The target is an L-amino acid ligase C-terminal domain-containing protein.

Target sequence (residues written without a prefix): MLMLPVPAAGILRAVSGVEESTAVPGVTGVEVTIPLGQAVEPLPEGDRYLGFVIARGPDPGFVEAALRQAQALIHIEVE

Starting antibody Fv (H: heavy, L: light, each numbered sequentially): VH: EVQLQQPGPVLVKPGPSVKISCKASGFTFTRYIIHWVKQSHGKSLEWIGLVLPKFGDTYYNQQFKGKATLTVDTSSSTAYMDLNSLTSEDSAVYYCTRQDRSSVAMDVWGTGTTVTVSS VL: QIVLTQSPALMAASPGEKVTITCSVSSSYDLASFHWYQQKSETSPKPWIYGTSNLVSGVPVRFSGSGSGTSYSLTISSMEAEDAATYYCQQYMPDLTTFGGGTKLEIK

Predicted structure:
Amino acid sequence: MLMLPVPAAGILRAVSGVEESTAVPGVTGVEVTIPLGQAVEPLPEGDRYLGFVIARGPDPGFVEAALRQAQALIHIEVE
Amino acid sequence: EVQLQQPGPVLVKPGPSVKISCKASGFTFTRYIIHWVKQSHGKSLEWIGLVLPKFGDTYYNQQFKGKATLTVDTSSSTAYMDLNSLTSEDSAVYYCTRQDRSSVAMDVWGTGTTVTVSS
Amino acid sequence: QIVLTQSPALMAASPGEKVTITCSVSSSYDLASFHWYQQKSETSPKPWIYGTSNLVSGVPVRFSGSGSGTSYSLTISSMEAEDAATYYCQQYMPDLTTFGGGTKLEIK
Repeated sequence: MLMLPVPAAGILRAVSGVEESTAVPGVTGVEVTIPLGQAVEPLPEGDRYLGFVIARGPDPGFVEAALRQAQALIHIEVE
Repeated sequence: EVQLQQPGPVLVKPGPSVKISCKASGFTFTRYIIHWVKQSHGKSLEWIGLVLPKFGDTYYNQQFKGKATLTVDTSSSTAYMDLNSLTSEDSAVYYCTRQDRSSVAMDVWGTGTTVTVSS
Repeated sequence: QIVLTQSPALMAASPGEKVTITCSVSSSYDLASFHWYQQKSETSPKPWIYGTSNLVSGVPVRFSGSGSGTSYSLTISSMEAEDAATYYCQQYMPDLTTFGGGTKLEIK
């Protein structure tokens, strides 16, 4: 499981690339847990992650690469 | 339009290194994954590795660890591959290529750089 | 180490013939993706079939892909002169991609 951090303080405007990230082999789930339009703040000042990515695979190297590729495909817009 | 531009042919001596550029245009460089592929004289394609421009993370084919180093410069939307300790076995066409975000296939290929290592 | 073995390495077909190119994978992973590329002389490879059976936009419908596990194939239902090229299979994993050795298809 890889937690998606809030990248900056402000209003969460968009999260894109979620569907594309599920195309990465081994990625079994991507979830954004904060609604658009909410005020967000990075840890430690905030108290939440934006969401998470779940992957499975034959070994840790596969899983790590799948999670990092999925995260690389996700774009978070905060204003 | 969507392009990956590479330099033309390079003639080099055995021993030193060569650095090959891959300039991206027509798409947001940091939102894609870039791979490098070797093709020896019109033969099989060999995967060298990939870079995640957003983070700079790299993953290498075990056979190319220590031979190739992949880097990016996000300010210029350019990927680089450095080949060290050149021998005649490094003579090949080298491609950079972009992984499509949906199909995960390599959808856009660079123009290719022919490296010739003289004896 | 993963090896993709394409068969045949070289073949020729007359216009209208059915063509089948195969790719065997030494170790399959259920989670891997499988793709095909076409390369013509003096040009870069092009994506051709992705995810085993999905045609890339613009690829003629006479092409099809199939397979699972360790055995995959690319089929041309009726050979045309423009189909002469080299075809490469690929197994994609997030930390390792492997290509087949290629099948050179010529027109008779």

All structures and binding effects here are computed, not measured.

## Round 1: CDR-H2

With H:L52→G + H:Y59→H, computed binding goes down sharply from the starting design, our first reference. H:L52 originally lies against R68 and A72, and H:Y59 against A65, all on one target helix. Glycine probably leaves a gap there, but the variant cannot be placed reliably, and neither mutation can be blamed alone.

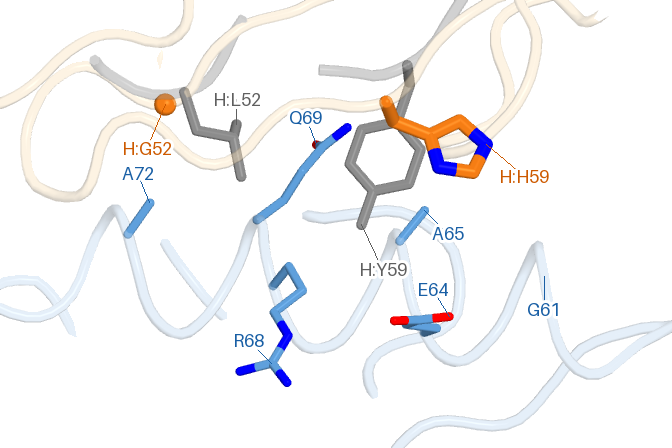
H:L52→G + H:Y59→H near A65, R68 and A72, with old side chains gray, new ones orange and target residues blue. In every panel, a dashed line is a polar contact in that particular model; the discussion ignores those that don't recur across predictions.

## Round 2: CDR-H1 and CDR-H3

H:I33→Y + H:V104→I sends computed binding far down. Tyrosine keeps the packing of H:I33 on Q69, adds a hydrogen bond to its backbone and reaches A72. H:I104 touches P25, whereas valine touched A23. These contacts do not explain the loss, though the larger side chains may be hard to accommodate.

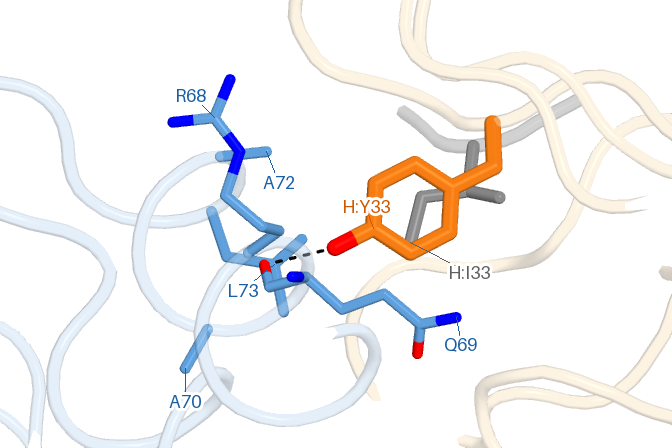
H:I33→Y beside Q69 and A72.

## Round 3: CDR-L3

Computed binding drops steeply with L:Y92→V. In the reference, the tyrosine rests on P25 and hydrogen-bonds to Q69. The variant has no dependable pose, but valine is shorter and lacks a hydroxyl, so it likely fills neither role.

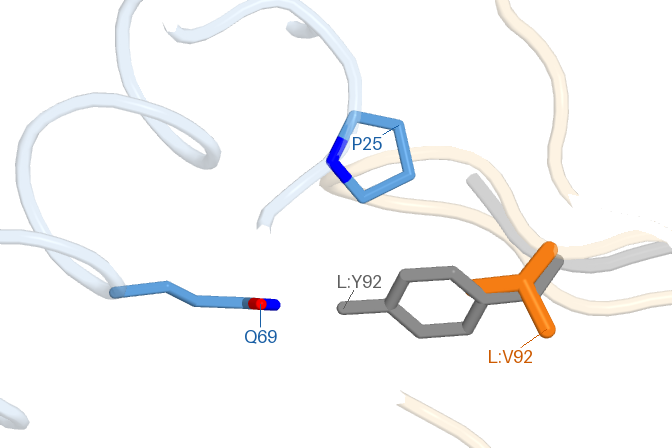
L:Y92→V overlaid on the reference pose, with P25 and Q69.

## Round 4: CDR-H2 and CDR-L3

H:K54→Y + L:P94→L takes computed binding far below the reference. H:K54 normally touches A72 and hydrogen-bonds to the I74 backbone. L:P94 nestles among V24, P25, F62, A65 and A66, while its backbone bonds to Q69. Leucine may fit this hydrophobic patch poorly, although the new pose is uncertain and the lysine's loss could also matter.

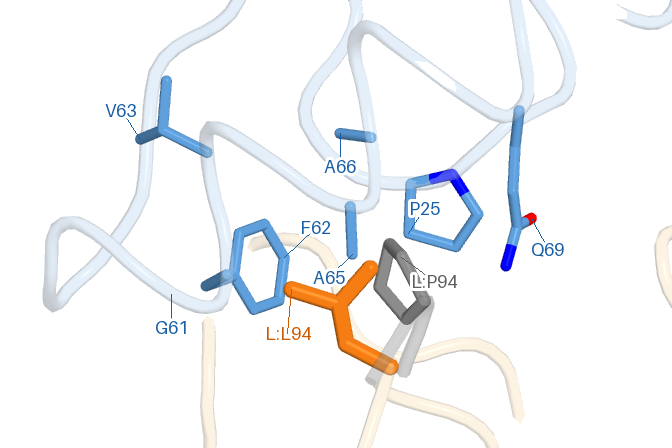
L:P94→L superimposed on the reference pose, near P25, F62, A65 and A66.

## Round 5: A pair in CDR-L3

For L:Y92→S + L:P94→I, computed binding again goes down heavily. Both original residues pack against P25 and hydrogen-bond to Q69. The model finds no convincing placement for the variant. Plausibly, serine gives up the ring's packing, while isoleucine removes the backbone constraint that proline puts on the loop.

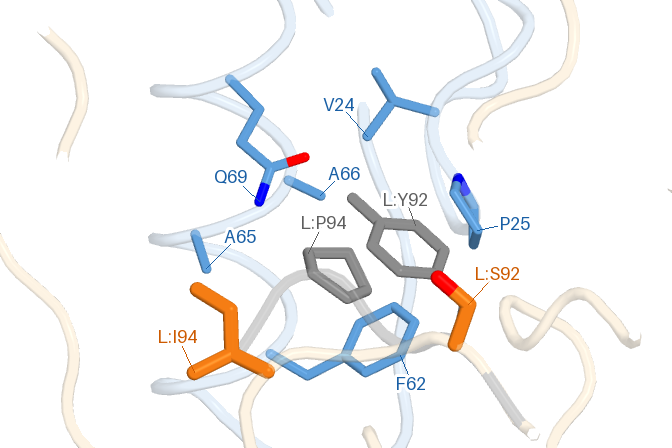
L:Y92→S + L:P94→I laid over the reference pose, with P25, F62 and Q69.

## Round 6: CDR-H2 and CDR-H3

H:F55→L + H:R101→L brings a large fall in computed binding. In the reference, H:F55 covers R68, Q71 and A72, while H:R101 lies along E20 and L73 and bonds to the L73 backbone. Leucine offers neither a flat ring nor a side-chain hydrogen bond donor. Where the leucines sit is unclear, and this round cannot separate their effects.

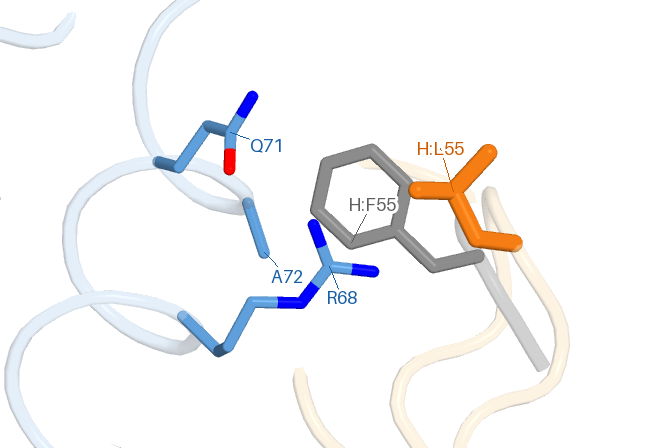
H:F55→L overlaid on the reference pose, beside R68, Q71 and A72.

## Round 7: CDR-H3

With H:S102→R, computed binding goes up. Serine only grazes E20 and A23, whereas arginine packs against E20 and forms salt bridges with both E19 and E20. A long, positive side chain appears to suit this acidic stretch of helix. This variant becomes the reference.

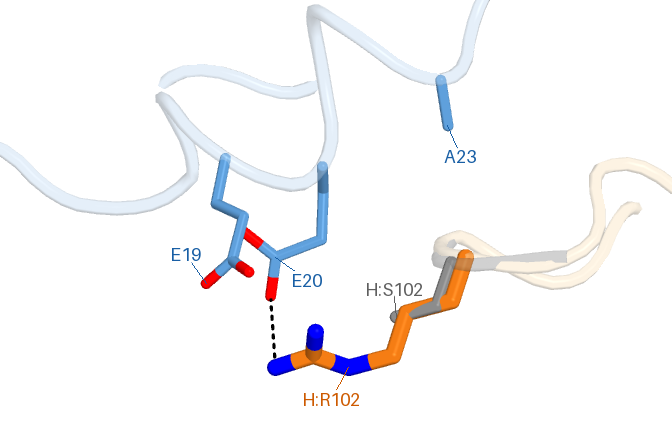
H:S102→R with E19, E20 and A23.

## Round 8: The CDR-L3 proline

L:P94→G pushes computed binding far down from the new reference. Glycine has no side chain to fill the patch around P25, F62 and A65, and it makes loops more flexible. Either could contribute, though no trustworthy pose emerges. Unlike rounds 4 and 5, this round isolates the cost of replacing the proline.

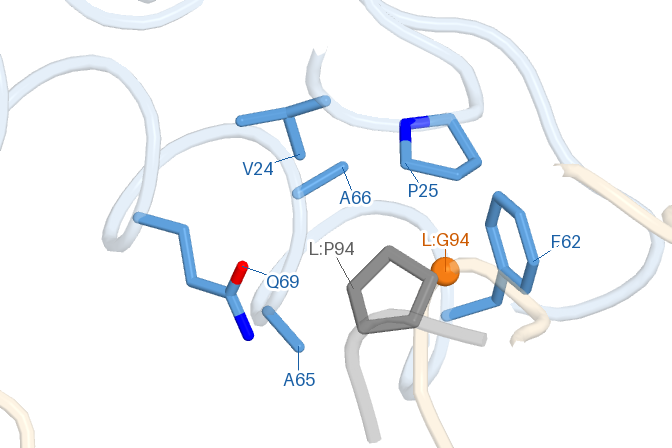
L:P94→G superimposed on the reference pose, among V24, P25, F62, A65, A66 and Q69.

## Round 9: The CDR-H2 phenylalanine

Computed binding goes down sharply with H:F55→V. The ring's packing on R68, Q71 and A72 disappears, and valine makes no lasting contact. Neighbouring H:K54 lets go of A72 and I74, and H:R102 loses its packing on E20, although H:Y59 now touches R68. The ring seems both to cover the helix and to steady its own loop.

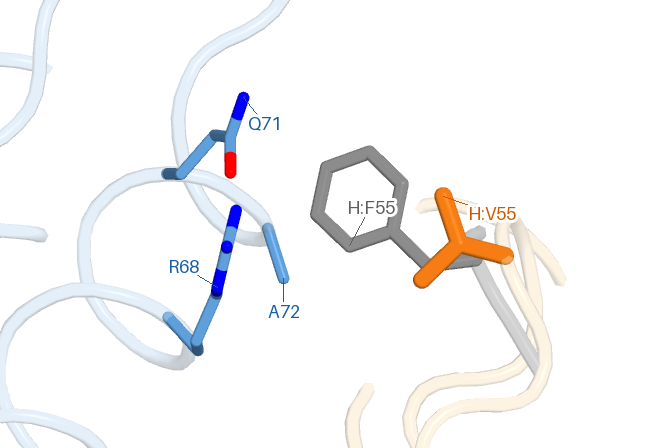
H:F55→V next to R68, Q71 and A72.

## Round 10: CDR-H3 and CDR-L3

H:R102→G + L:Y92→F lowers computed binding greatly. Glycine forfeits the salt bridges to E19 and E20. Phenylalanine still rests on P25 but has no hydroxyl for Q69. Elsewhere, R68 loses its contacts with H:F55 and H:D57. Both mutations remove polar interactions, so each may bear part of the cost.

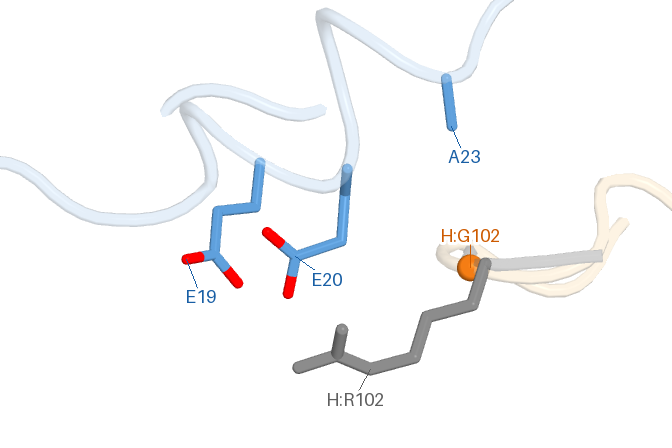
H:R102→G near E19, E20 and A23.

## Round 11: CDR-H3 and CDR-L1

After H:R101→S + L:L31→G, computed binding is about unchanged. Serine keeps the contact with E20 but not those with L73. Glycine gives up the leucine's packing on G57 and F62 and merely brushes P25.

Hydrogen bonds from H:R31 to H75 and from H:Q99 to Q69 also vanish. New contacts may compensate: H:L52 meets Q69, H:D57 packs against R68, and L:Y29 bonds to the R56 backbone. Neither mutation is kept.

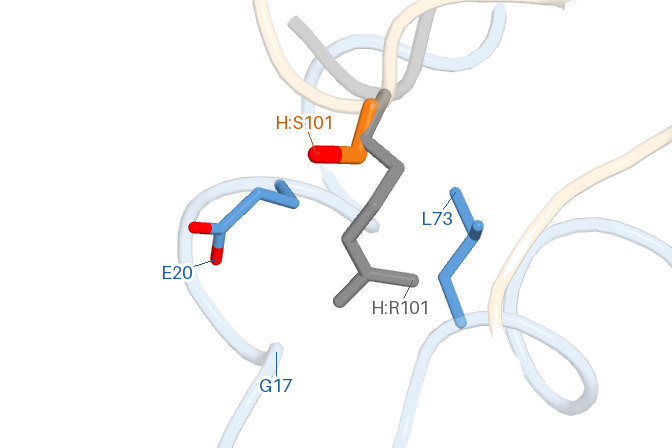
H:R101→S with G17, E20 and L73.

## Round 12: The CDR-H3 valine

H:V104→A leaves computed binding roughly level. Alanine loses the valine's contact with A23. The H:Q99 bond to Q69 and the L:P94 contact with V24 also go, while H:L52 gains packing on Q69. Touching A23 therefore seems to be worth little. The reference stays as it is.

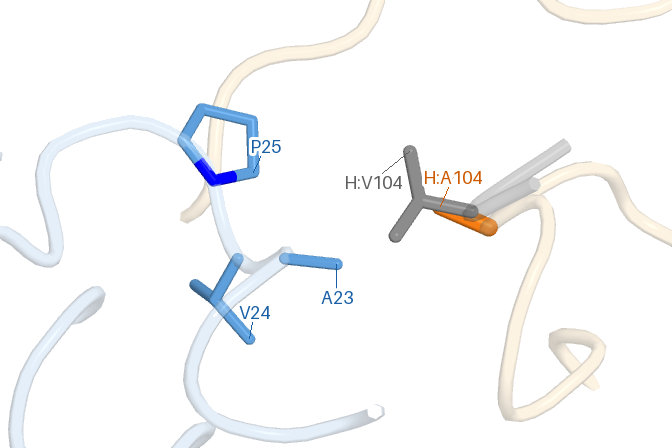
H:V104→A beside A23, V24 and P25.

## Round 13: CDR-H2 and CDR-H3

Computed binding holds about steady with H:Y59→E + H:R101→V. Glutamate packs against A65 as tyrosine did, and valine retains E20 while losing L73. H:K54 replaces H:R31 as the hydrogen bond partner of H75, H:F55 leaves R68, and Q69 trades its H:Q99 bond for packing with H:L52.

Together with round 11, this suggests that the L73 contacts are dispensable. The pair is not carried forward.

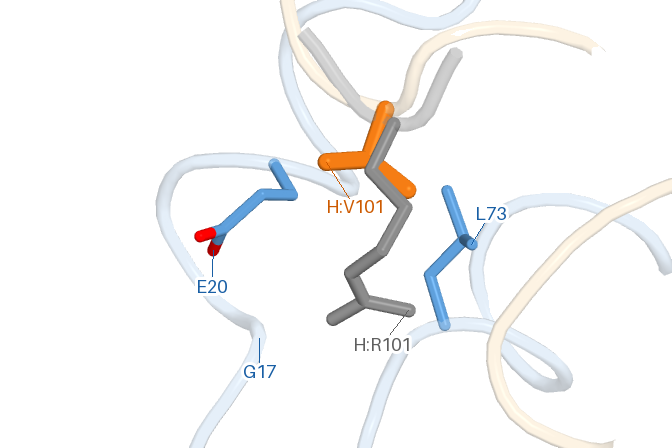
H:R101→V near G17, E20 and L73.

## Round 14: Two charged positions

With H:D57→V + H:R102→K, computed binding goes down. Valine loses the aspartate's salt bridge to R68, and H:F55 also slips off that residue. Lysine packs against E20 but, despite its positive charge, bridges to neither glutamate. Arginine's broader guanidinium group may span E19 and E20 better, though the loss at R68 could equally explain the result.

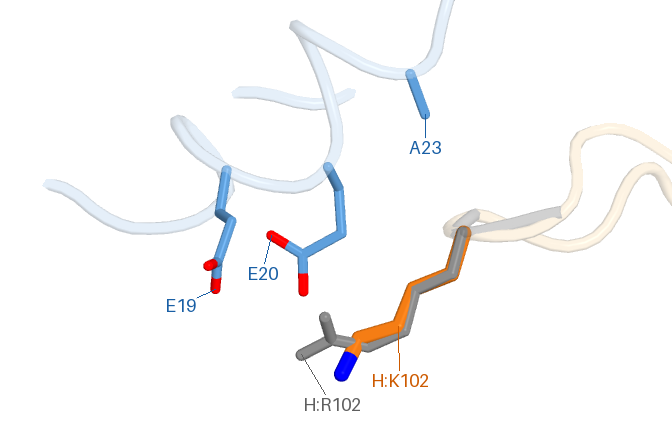
H:R102→K with E19, E20 and A23.

## Round 15: Two aspartates

H:D100→N + L:D95→N moves computed binding up. L:D95 sits close to the target's D59, another negative charge. Asparagine is neutral and similar in shape, and it keeps the packing on G61 and F62, although the hydrogen bond to the F62 backbone is lost. H:D57 also gains packing on R68.

Relief of repulsion is a likely explanation. Neither H:D100 nor H:N100 makes steady contact with the target, but an indirect contribution cannot be excluded. Both mutations are kept.

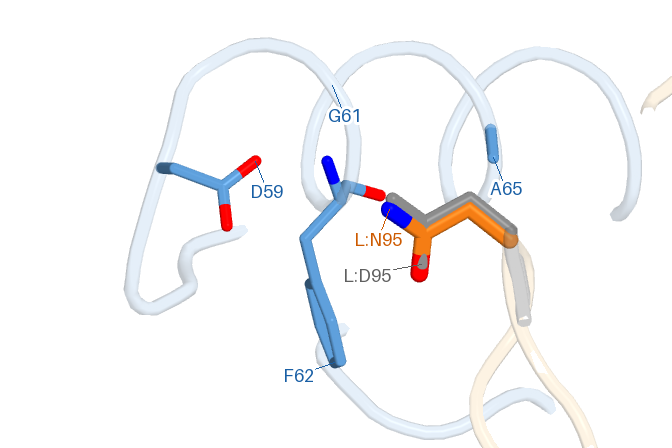
L:D95→N beside D59, G61, F62 and A65.

## The resulting design

The best design carries H:D100→N + H:S102→R + L:D95→N. Its computed binding is far above that of the start, and its interface is predicted with confidence.

Final sequence: VH: EVQLQQPGPVLVKPGPSVKISCKASGFTFTRYIIHWVKQSHGKSLEWIGLVLPKFGDTYYNQQFKGKATLTVDTSSSTAYMDLNSLTSEDSAVYYCTRQNRRSVAMDVWGTGTTVTVSS VL: QIVLTQSPALMAASPGEKVTITCSVSSSYDLASFHWYQQKSETSPKPWIYGTSNLVSGVPVRFSGSGSGTSYSLTISSMEAEDAATYYCQQYMPNLTTFGGGTKLEIK

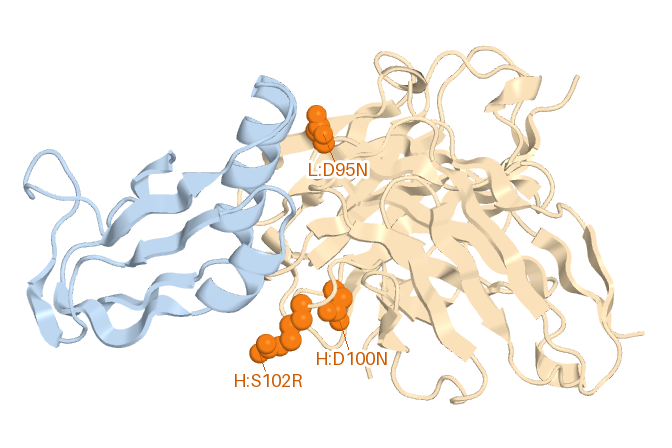
The whole final complex, with the target pale blue, the binder pale orange and side chains that differ from the start as orange spheres.

The predictions favor a binder that preserves its fit to the target helix from G61 to L73 and to nearby P25. Single mutations point to three anchors: the compact, rigid L:P94 in the hydrophobic patch, the ring of L:Y92 on P25 with its hydroxyl toward Q69, and the aromatic H:F55 across R68, Q71 and A72.

Around these anchors, they favor matched charges. The clearest case is H:R102 facing E19 and E20. Paired mutations also suggest keeping the acidic H:D57 opposite R68 and a neutral residue such as L:N95 near D59. H:R101, H:V104, H:Y59 and L:L31 accept some smaller side chains, without a predicted gain.

The changes to avoid are shrinking the aromatic anchors, replacing the proline and, probably, placing negative charge beside D59. Stripping the side chain from H:L52 or enlarging H:I33 and H:V104 also looks risky, though each was tried only as part of a pair.